Mutational analysis of a minibinder against an HTH cro/C1-type domain-containing protein

The target is an HTH cro/C1-type domain-containing protein from Eubacteriales, represented by this sequence: MIVSEKIFILLQKKGMSQKEFSQRTGISQSTISDWKRKKTNPSVNKILTICEVLQISPYELLSENDLETRGSSADYMMPLNKEESILLENYRRLDHQKRERIMGYMSALEEE

The starting design is a 64-residue minibinder: GVEEESKEIMKLIKIVIKEAKKKGDPNASELFYELVEEFREFVKENGLSEKEFKEFVKEFRKLL

Computed backbone of the complex, before any changes:
């Protein structure tokens, strides 16, 4: 399975449109459509951005293996950006009860 | 710019190879060479120095 085919499978699984993917990655829709039509892959300089948007490790995207079902305890995370590092650091300072409240709050926001 | 994109590709290669080795992927070397070749084509298309490219490749080869 080539890299672009994995990308399209991930878009379908996440319910993310090609337009939304284009907006979040900065890759034009015509370029994305060309991957499918010409059976080509993204330029290597775009891979990290694509992985960040799709929340998949670069290794998993680029390896010869097919996509794996993501377990809740998957250990790989992309290197955190500044905002993510701050959020994780603050979260780790909270006690268990407050951590549960934060997770509940985030779940409620995702349903909006 | 092109220099920032080259740094991103270098970061990508490092992340991928480290994870491939951590997982004991028997194809880690093949994956490394494929990524290096794609980086070479990026360098060629964008007019970056071949000397800088070769220095980066030598550094990452030690990680294999």

All structures, and all judgements of whether a mutation strengthens, weakens or maintains binding, come from computation rather than measurement.

The first variant, E19K+E34Y, takes the starting design as its reference. Binder Glu19, in helix 1, lies against target Tyr59, while binder Glu34, in helix 2, sits near the like charge of target Glu64. Predicted affinity decreases sharply. No reliable binding mode emerges, so contacts cannot explain the loss, but any relief of repulsion at position 34 appears to be outweighed.

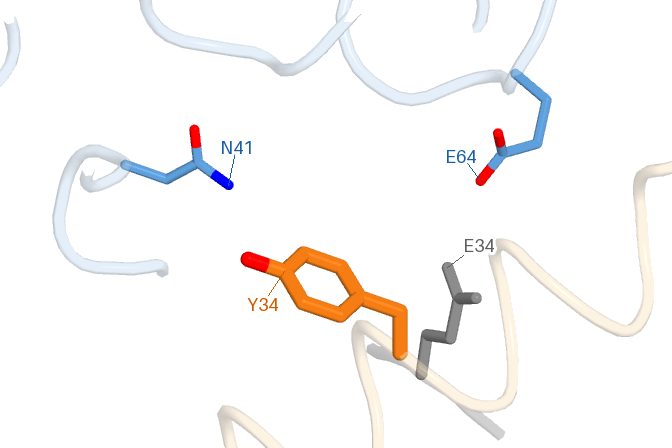
E34Y is overlaid on the reference pose, with the old side chain in gray, the new one in orange, and target Asn41 and Glu64 in blue. Dashes in these pictures mark polar contacts in a single prediction; only those that persist from model to model count as bonds in the text.

E8K+F42V alters binder Glu8, which rests on target Leu48, and binder Phe42, which meets target Asn45. The modelled interaction gets weaker. Lys8 only grazes target Leu48, and Val42 has just a marginal contact with target Val44. Valine is probably too short to replace the aromatic ring, although either mutation could be responsible.

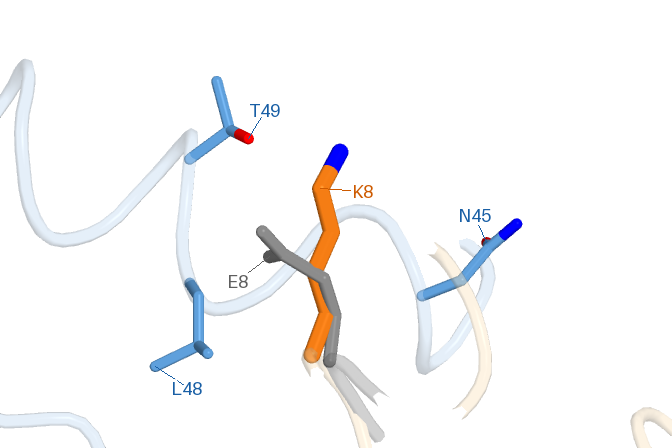
E8K is shown with target Asn45, Leu48 and Thr49.

In L12Y+F39M, the first mutation replaces a leucine nestled among target Ile47, Leu48, Pro58 and Leu62, and the second a phenylalanine with no lasting target contact. The variant is predicted to bind far worse and cannot be placed with confidence. Tyrosine may be too bulky and polar for this hydrophobic patch, while Met39 could disturb the binder's own packing.

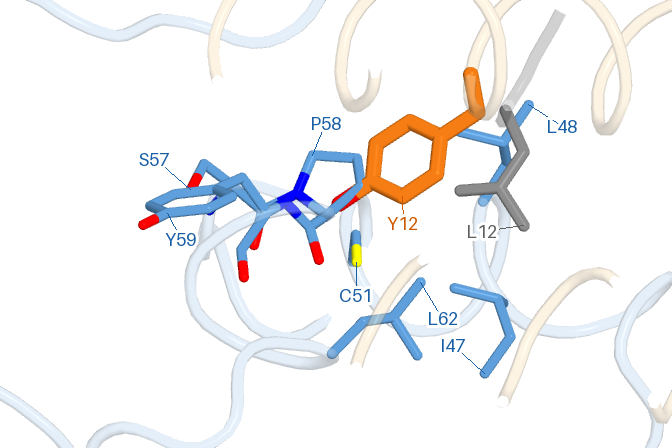
L12Y is superimposed on the reference pose among target Ile47, Leu48, Pro58 and Leu62.

D25H+L31N changes two neighbours of target Tyr59. Binder Asp25 hydrogen-bonds to it from a loop, and binder Leu31, in helix 2, touches both it and target Leu62. The modelled interface deteriorates severely, leaving the binder's position uncertain. Losing a hydrogen bond and a nonpolar contact around the same tyrosine is a plausible cause.

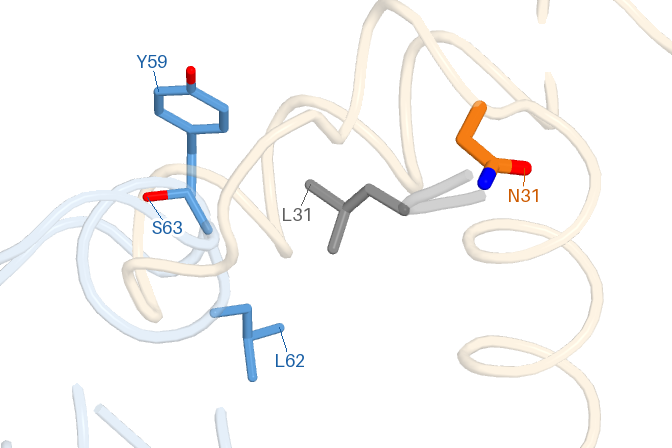
L31N is laid onto the reference pose beside target Tyr59, Leu62 and Ser63.

E5V+L31P replaces the same leucine along with binder Glu5, which hydrogen-bonds to target Asn45 from helix 1. A large decrease in predicted affinity follows, with no dependable model of the complex. The valine side chain cannot form that bond, and proline tends to break helices, so both may contribute.

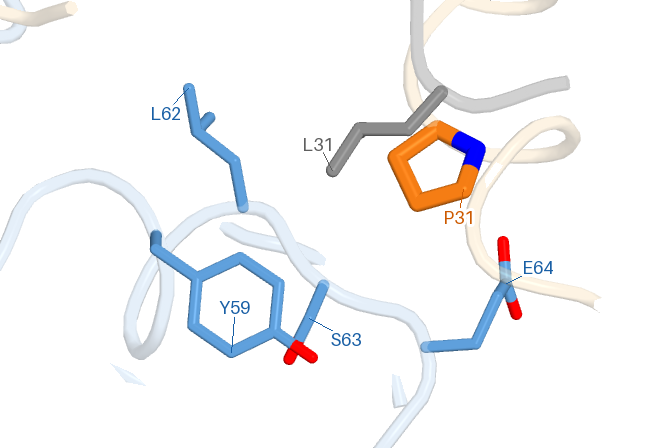
L31P appears on the reference pose with target Tyr59, Leu62, Ser63 and Glu64.

N27K+F60A involves two binder residues that make no consistent contact with the target, Asn27 in the loop and Phe60 in helix 3. The modelled interface improves, and this variant becomes the reference. Lys27 lies against target Glu64 and forms a salt bridge with it, Ala60 remains uninvolved, and binder Glu8 loses its packing against target Leu48. The new charge pair is the likeliest explanation, though its effect is not separated from that of F60A.

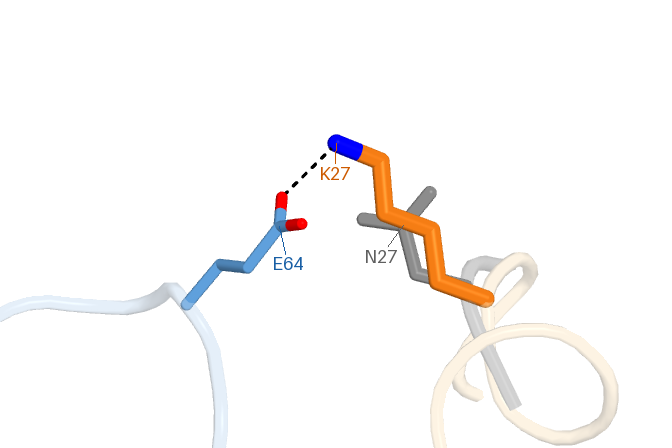
N27K is shown next to target Glu64.

On this background, L35F+E38Q modifies helix 2, where binder Leu35 contacts target Leu62 and binder Glu38 contacts target Val44. The modelled interaction gets much weaker. The new contacts are too uncertain to interpret, but a phenyl ring may crowd a space that accommodates leucine.

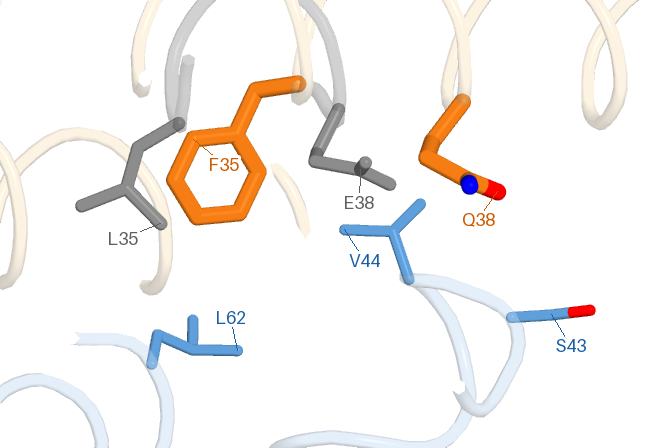
L35F and E38Q are drawn with target Ser43, Val44 and Leu62.

V16M+E19F falls in helix 1. Binder Val16 sits against target Pro58 and Tyr59, and binder Glu19 touches that tyrosine and, in this reference, hydrogen-bonds to target Ser57. Predicted affinity decreases greatly, and no convincing arrangement is found. The larger side chains may not fit here, and phenylalanine cannot preserve the hydrogen bond.

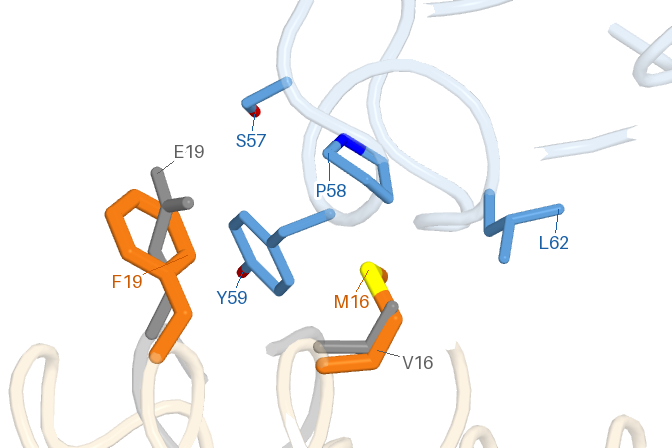
V16M and E19F are overlaid on the reference pose near target Ser57, Pro58, Tyr59 and Leu62.

E8L+K11M puts nonpolar residues around target Leu48, which binder Glu8 only brushes and binder Lys11 leans on. This variant is predicted to bind worse. Both Leu8 and Met11 pack against that leucine, so the contacts do not account for the result. Removing two charges able to pair along helix 1 might cost more than the packing returns.

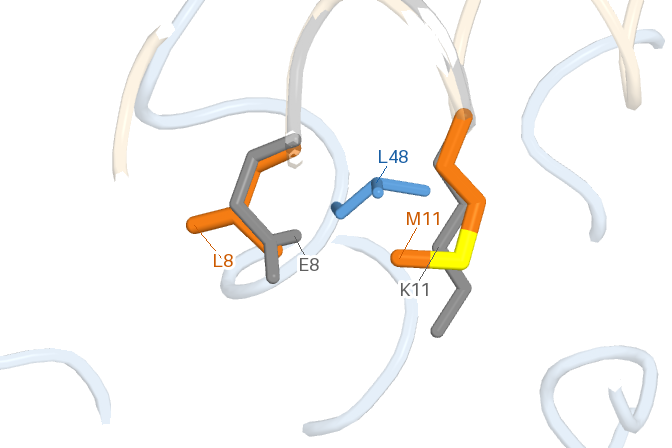
K11M and E8L are shown with target Leu48.

L12F+A20I enlarges binder Leu12, on the hydrophobic patch around target Ile47, and binder Ala20, which adjoins target Tyr59. The modelled interface deteriorates markedly, with no well-defined docking. Both aromatic replacements at position 12 accompany large losses, suggesting limited room, although Ile20 could also crowd the target tyrosine.

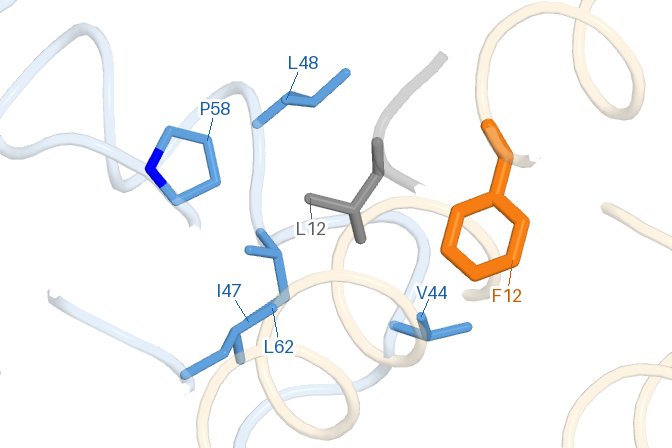
L12F is placed on the reference pose among target Val44, Ile47, Leu48, Pro58 and Leu62.

L31F+E38T exchanges the binder leucine that spans target Tyr59 and Leu62 and the glutamate beside target Val44. The result is a much weaker modelled interaction of uncertain geometry. Hydrophobicity alone may be insufficient at position 31, or the short, β-branched Thr38 may suit helix 2 poorly.

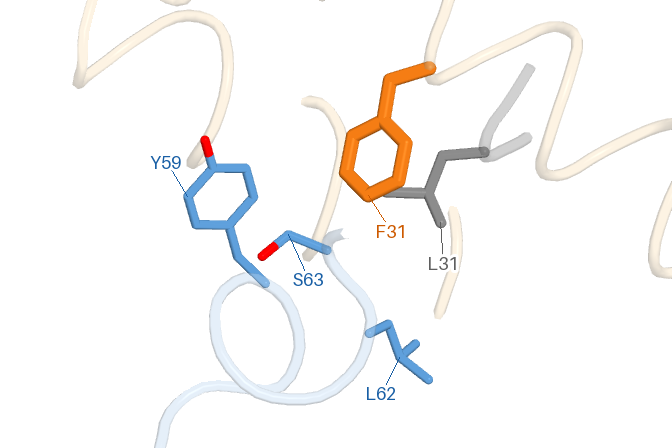
L31F is drawn alongside target Tyr59, Leu62 and Ser63.

K27R+F42H changes binder Lys27, the salt-bridge partner of target Glu64, and binder Phe42, which rests against target Asn45. Predicted affinity decreases. Arg27 retains both the packing and the salt bridge, whereas His42 only skims target Val44 and Asn45. As with F42V, reduced packing at position 42 is the likely cost, though neither variant tests it alone.

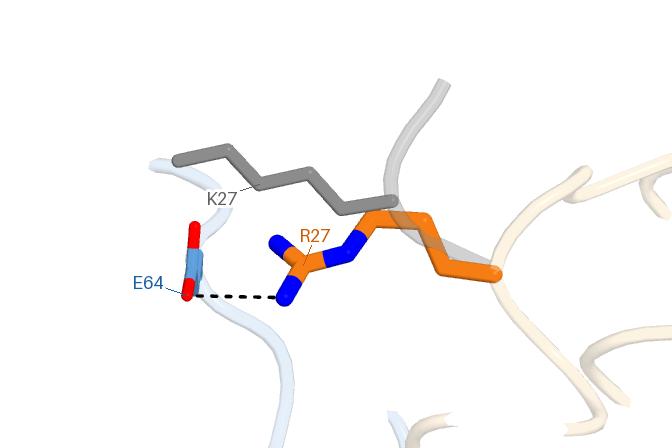
K27R is shown beside target Glu64.

V16A+L35V shortens binder Val16, which touches target Pro58 and Tyr59, and binder Leu35, which reaches target Leu62. The variant is predicted to bind much worse, and its placement is unresolved. Smaller side chains probably leave gaps in the nonpolar interface. Since variants with larger residues here also fare poorly, both positions may need a close match in size.

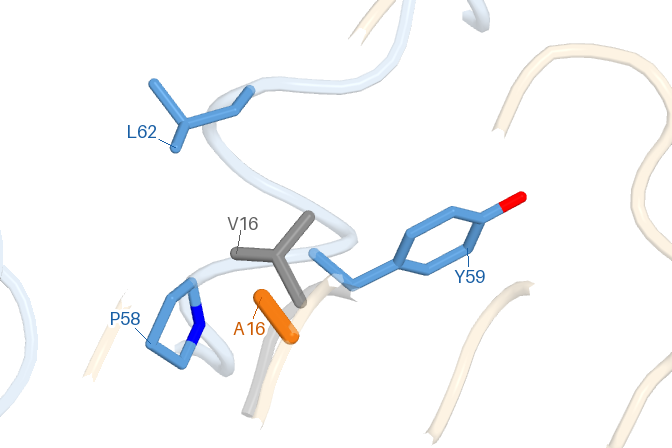
V16A is superimposed on the reference pose with target Pro58, Tyr59 and Leu62.

E19N+L31K replaces the binder glutamate that contacts target Ser57 and Tyr59, together with the leucine against target Tyr59 and Leu62. Predicted affinity decreases steeply, and no trustworthy complex results. Asparagine may fall short of the serine, and lysine would bring a charge onto a largely nonpolar surface.

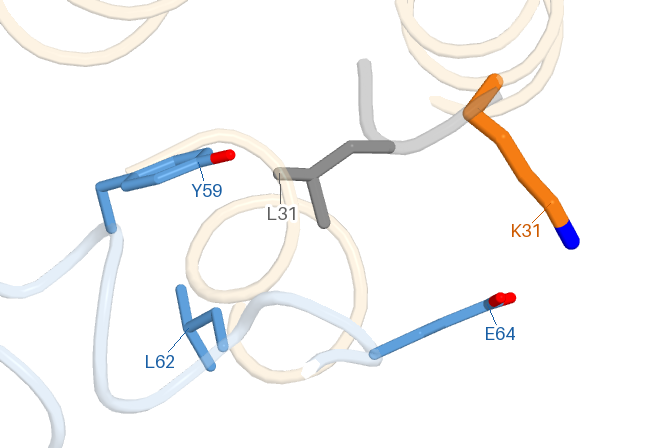
L31K is laid onto the reference pose near target Tyr59, Leu62 and Glu64.

E8P+L31I combines a proline in place of binder Glu8, which scarcely meets target Leu48, with an isomer of the leucine that touches target Tyr59 and Leu62. The modelled interface deteriorates, though less than with the other substitutions so far at position 31. Pro8 stays marginal, and Ile31 keeps its contact with target Tyr59, but both it and binder Leu12 lose their packing against target Leu62. Altered branching, or a distortion of helix 1 by proline, could loosen this region.

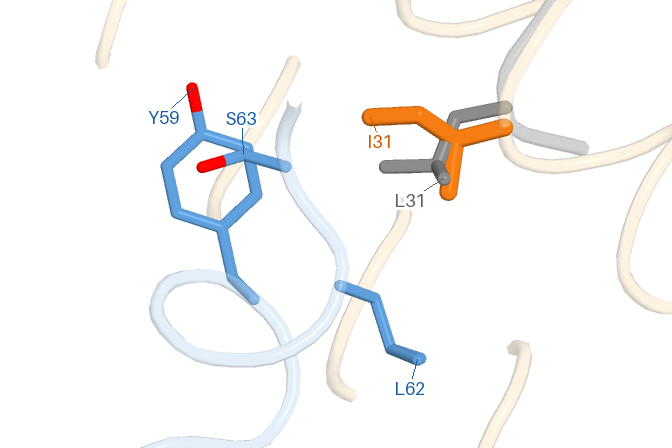
L31I is shown with target Tyr59, Leu62 and Ser63.

E30K+E38L removes two acidic residues from helix 2, binder Glu30 near the negative charge of target Glu64 and binder Glu38 against target Val44. Predicted affinity is essentially unchanged, and the reference is kept. Lys30 forms a salt bridge with target Glu64, and Leu38 maintains the valine contact. Binder Glu8 regains target Leu48, but binder Leu35 loses target Leu62, so gains and losses may cancel.

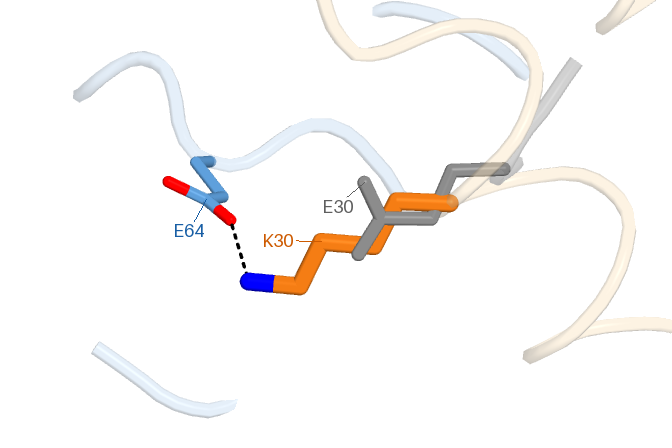
E30K is drawn next to target Glu64.

E5Y+L31R substitutes binder Glu5, which packs against and hydrogen-bonds to target Asn45, and binder Leu31, on target Tyr59 and Leu62. The modelled interaction gets far weaker, without a credible bound arrangement. Arginine, like lysine, probably suits the nonpolar site poorly, and tyrosine may fail to reproduce the glutamate's hydrogen bond.

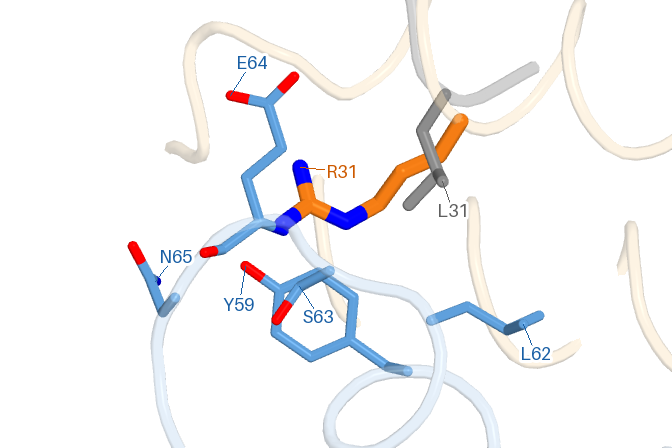
L31R is overlaid on the reference pose with target Tyr59, Leu62, Ser63, Glu64 and Asn65.

E8Q+K54E neutralises binder Glu8, at the fringe of target Leu48, and reverses the charge of binder Lys54, a helix 3 residue without persistent target contact. Predicted affinity increases, and both mutations are kept. Gln8 still only grazes the leucine and Glu54 makes no stable contact, but binder Glu5 gains a salt bridge with target Lys46. The benefit therefore seems indirect, perhaps electrostatic, and cannot be assigned to either mutation alone.

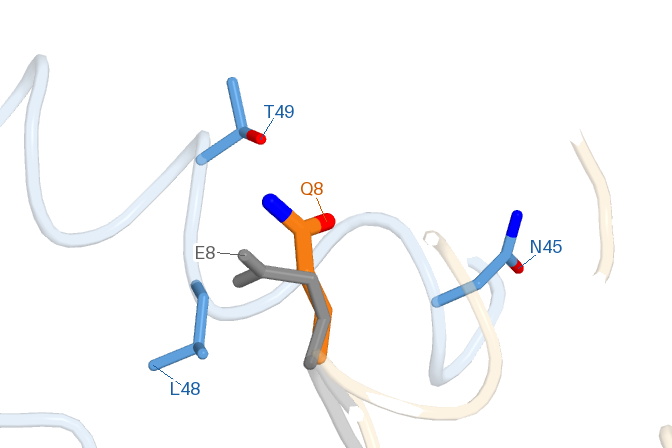
E8Q is shown with target Asn45, Leu48 and Thr49.

The best design overall carries E8Q+N27K+K54E+F60A, has a confidently modelled interface, and is predicted to bind far better than the starting design. Its sequence is: GVEEESKQIMKLIKIVIKEAKKKGDPKASELFYELVEEFREFVKENGLSEKEFEEFVKEARKLL

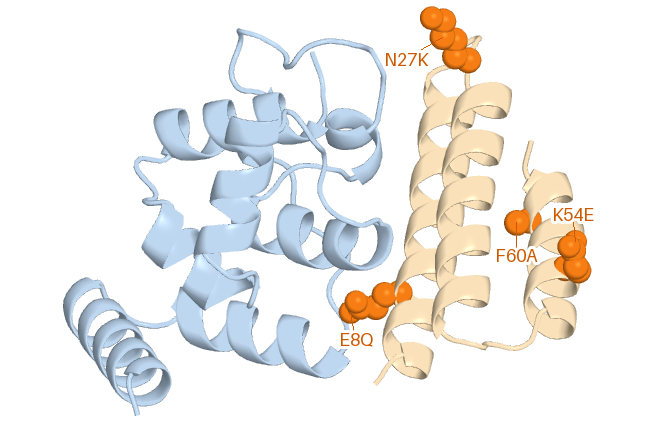
The whole final complex is shown with the target in pale blue, the binder in pale orange, and side chains that differ from the start as orange spheres.

The predictions favor a binder that covers target Val44, Ile47, Pro58, Tyr59 and Leu62 with closely fitting aliphatic side chains, here Ile9, Leu12, Ile15, Val16 and Ala20 from helix 1 and Leu31 and Leu35 from helix 2. Binder Glu19 and Lys23 also flank target Tyr59, while binder Asp25 hydrogen-bonds to it. At the edges, the models favor complementary charges, with an acid at binder position 5 facing target Asn45 and Lys46 and a base at position 27 facing target Glu64. They also favor keeping binder Lys11 against target Leu48 and binder Phe42 against target Asn45, whereas position 38 appears to accept leucine as well as glutamate.

Because the mutations come in pairs, individual preferences remain inferences. With that caveat, the predictions argue against aromatic residues at binder positions 12, 31 and 35, changes of size at 16 and 35, polar or charged residues at 31, smaller residues at 42, and proline within the contacting helices.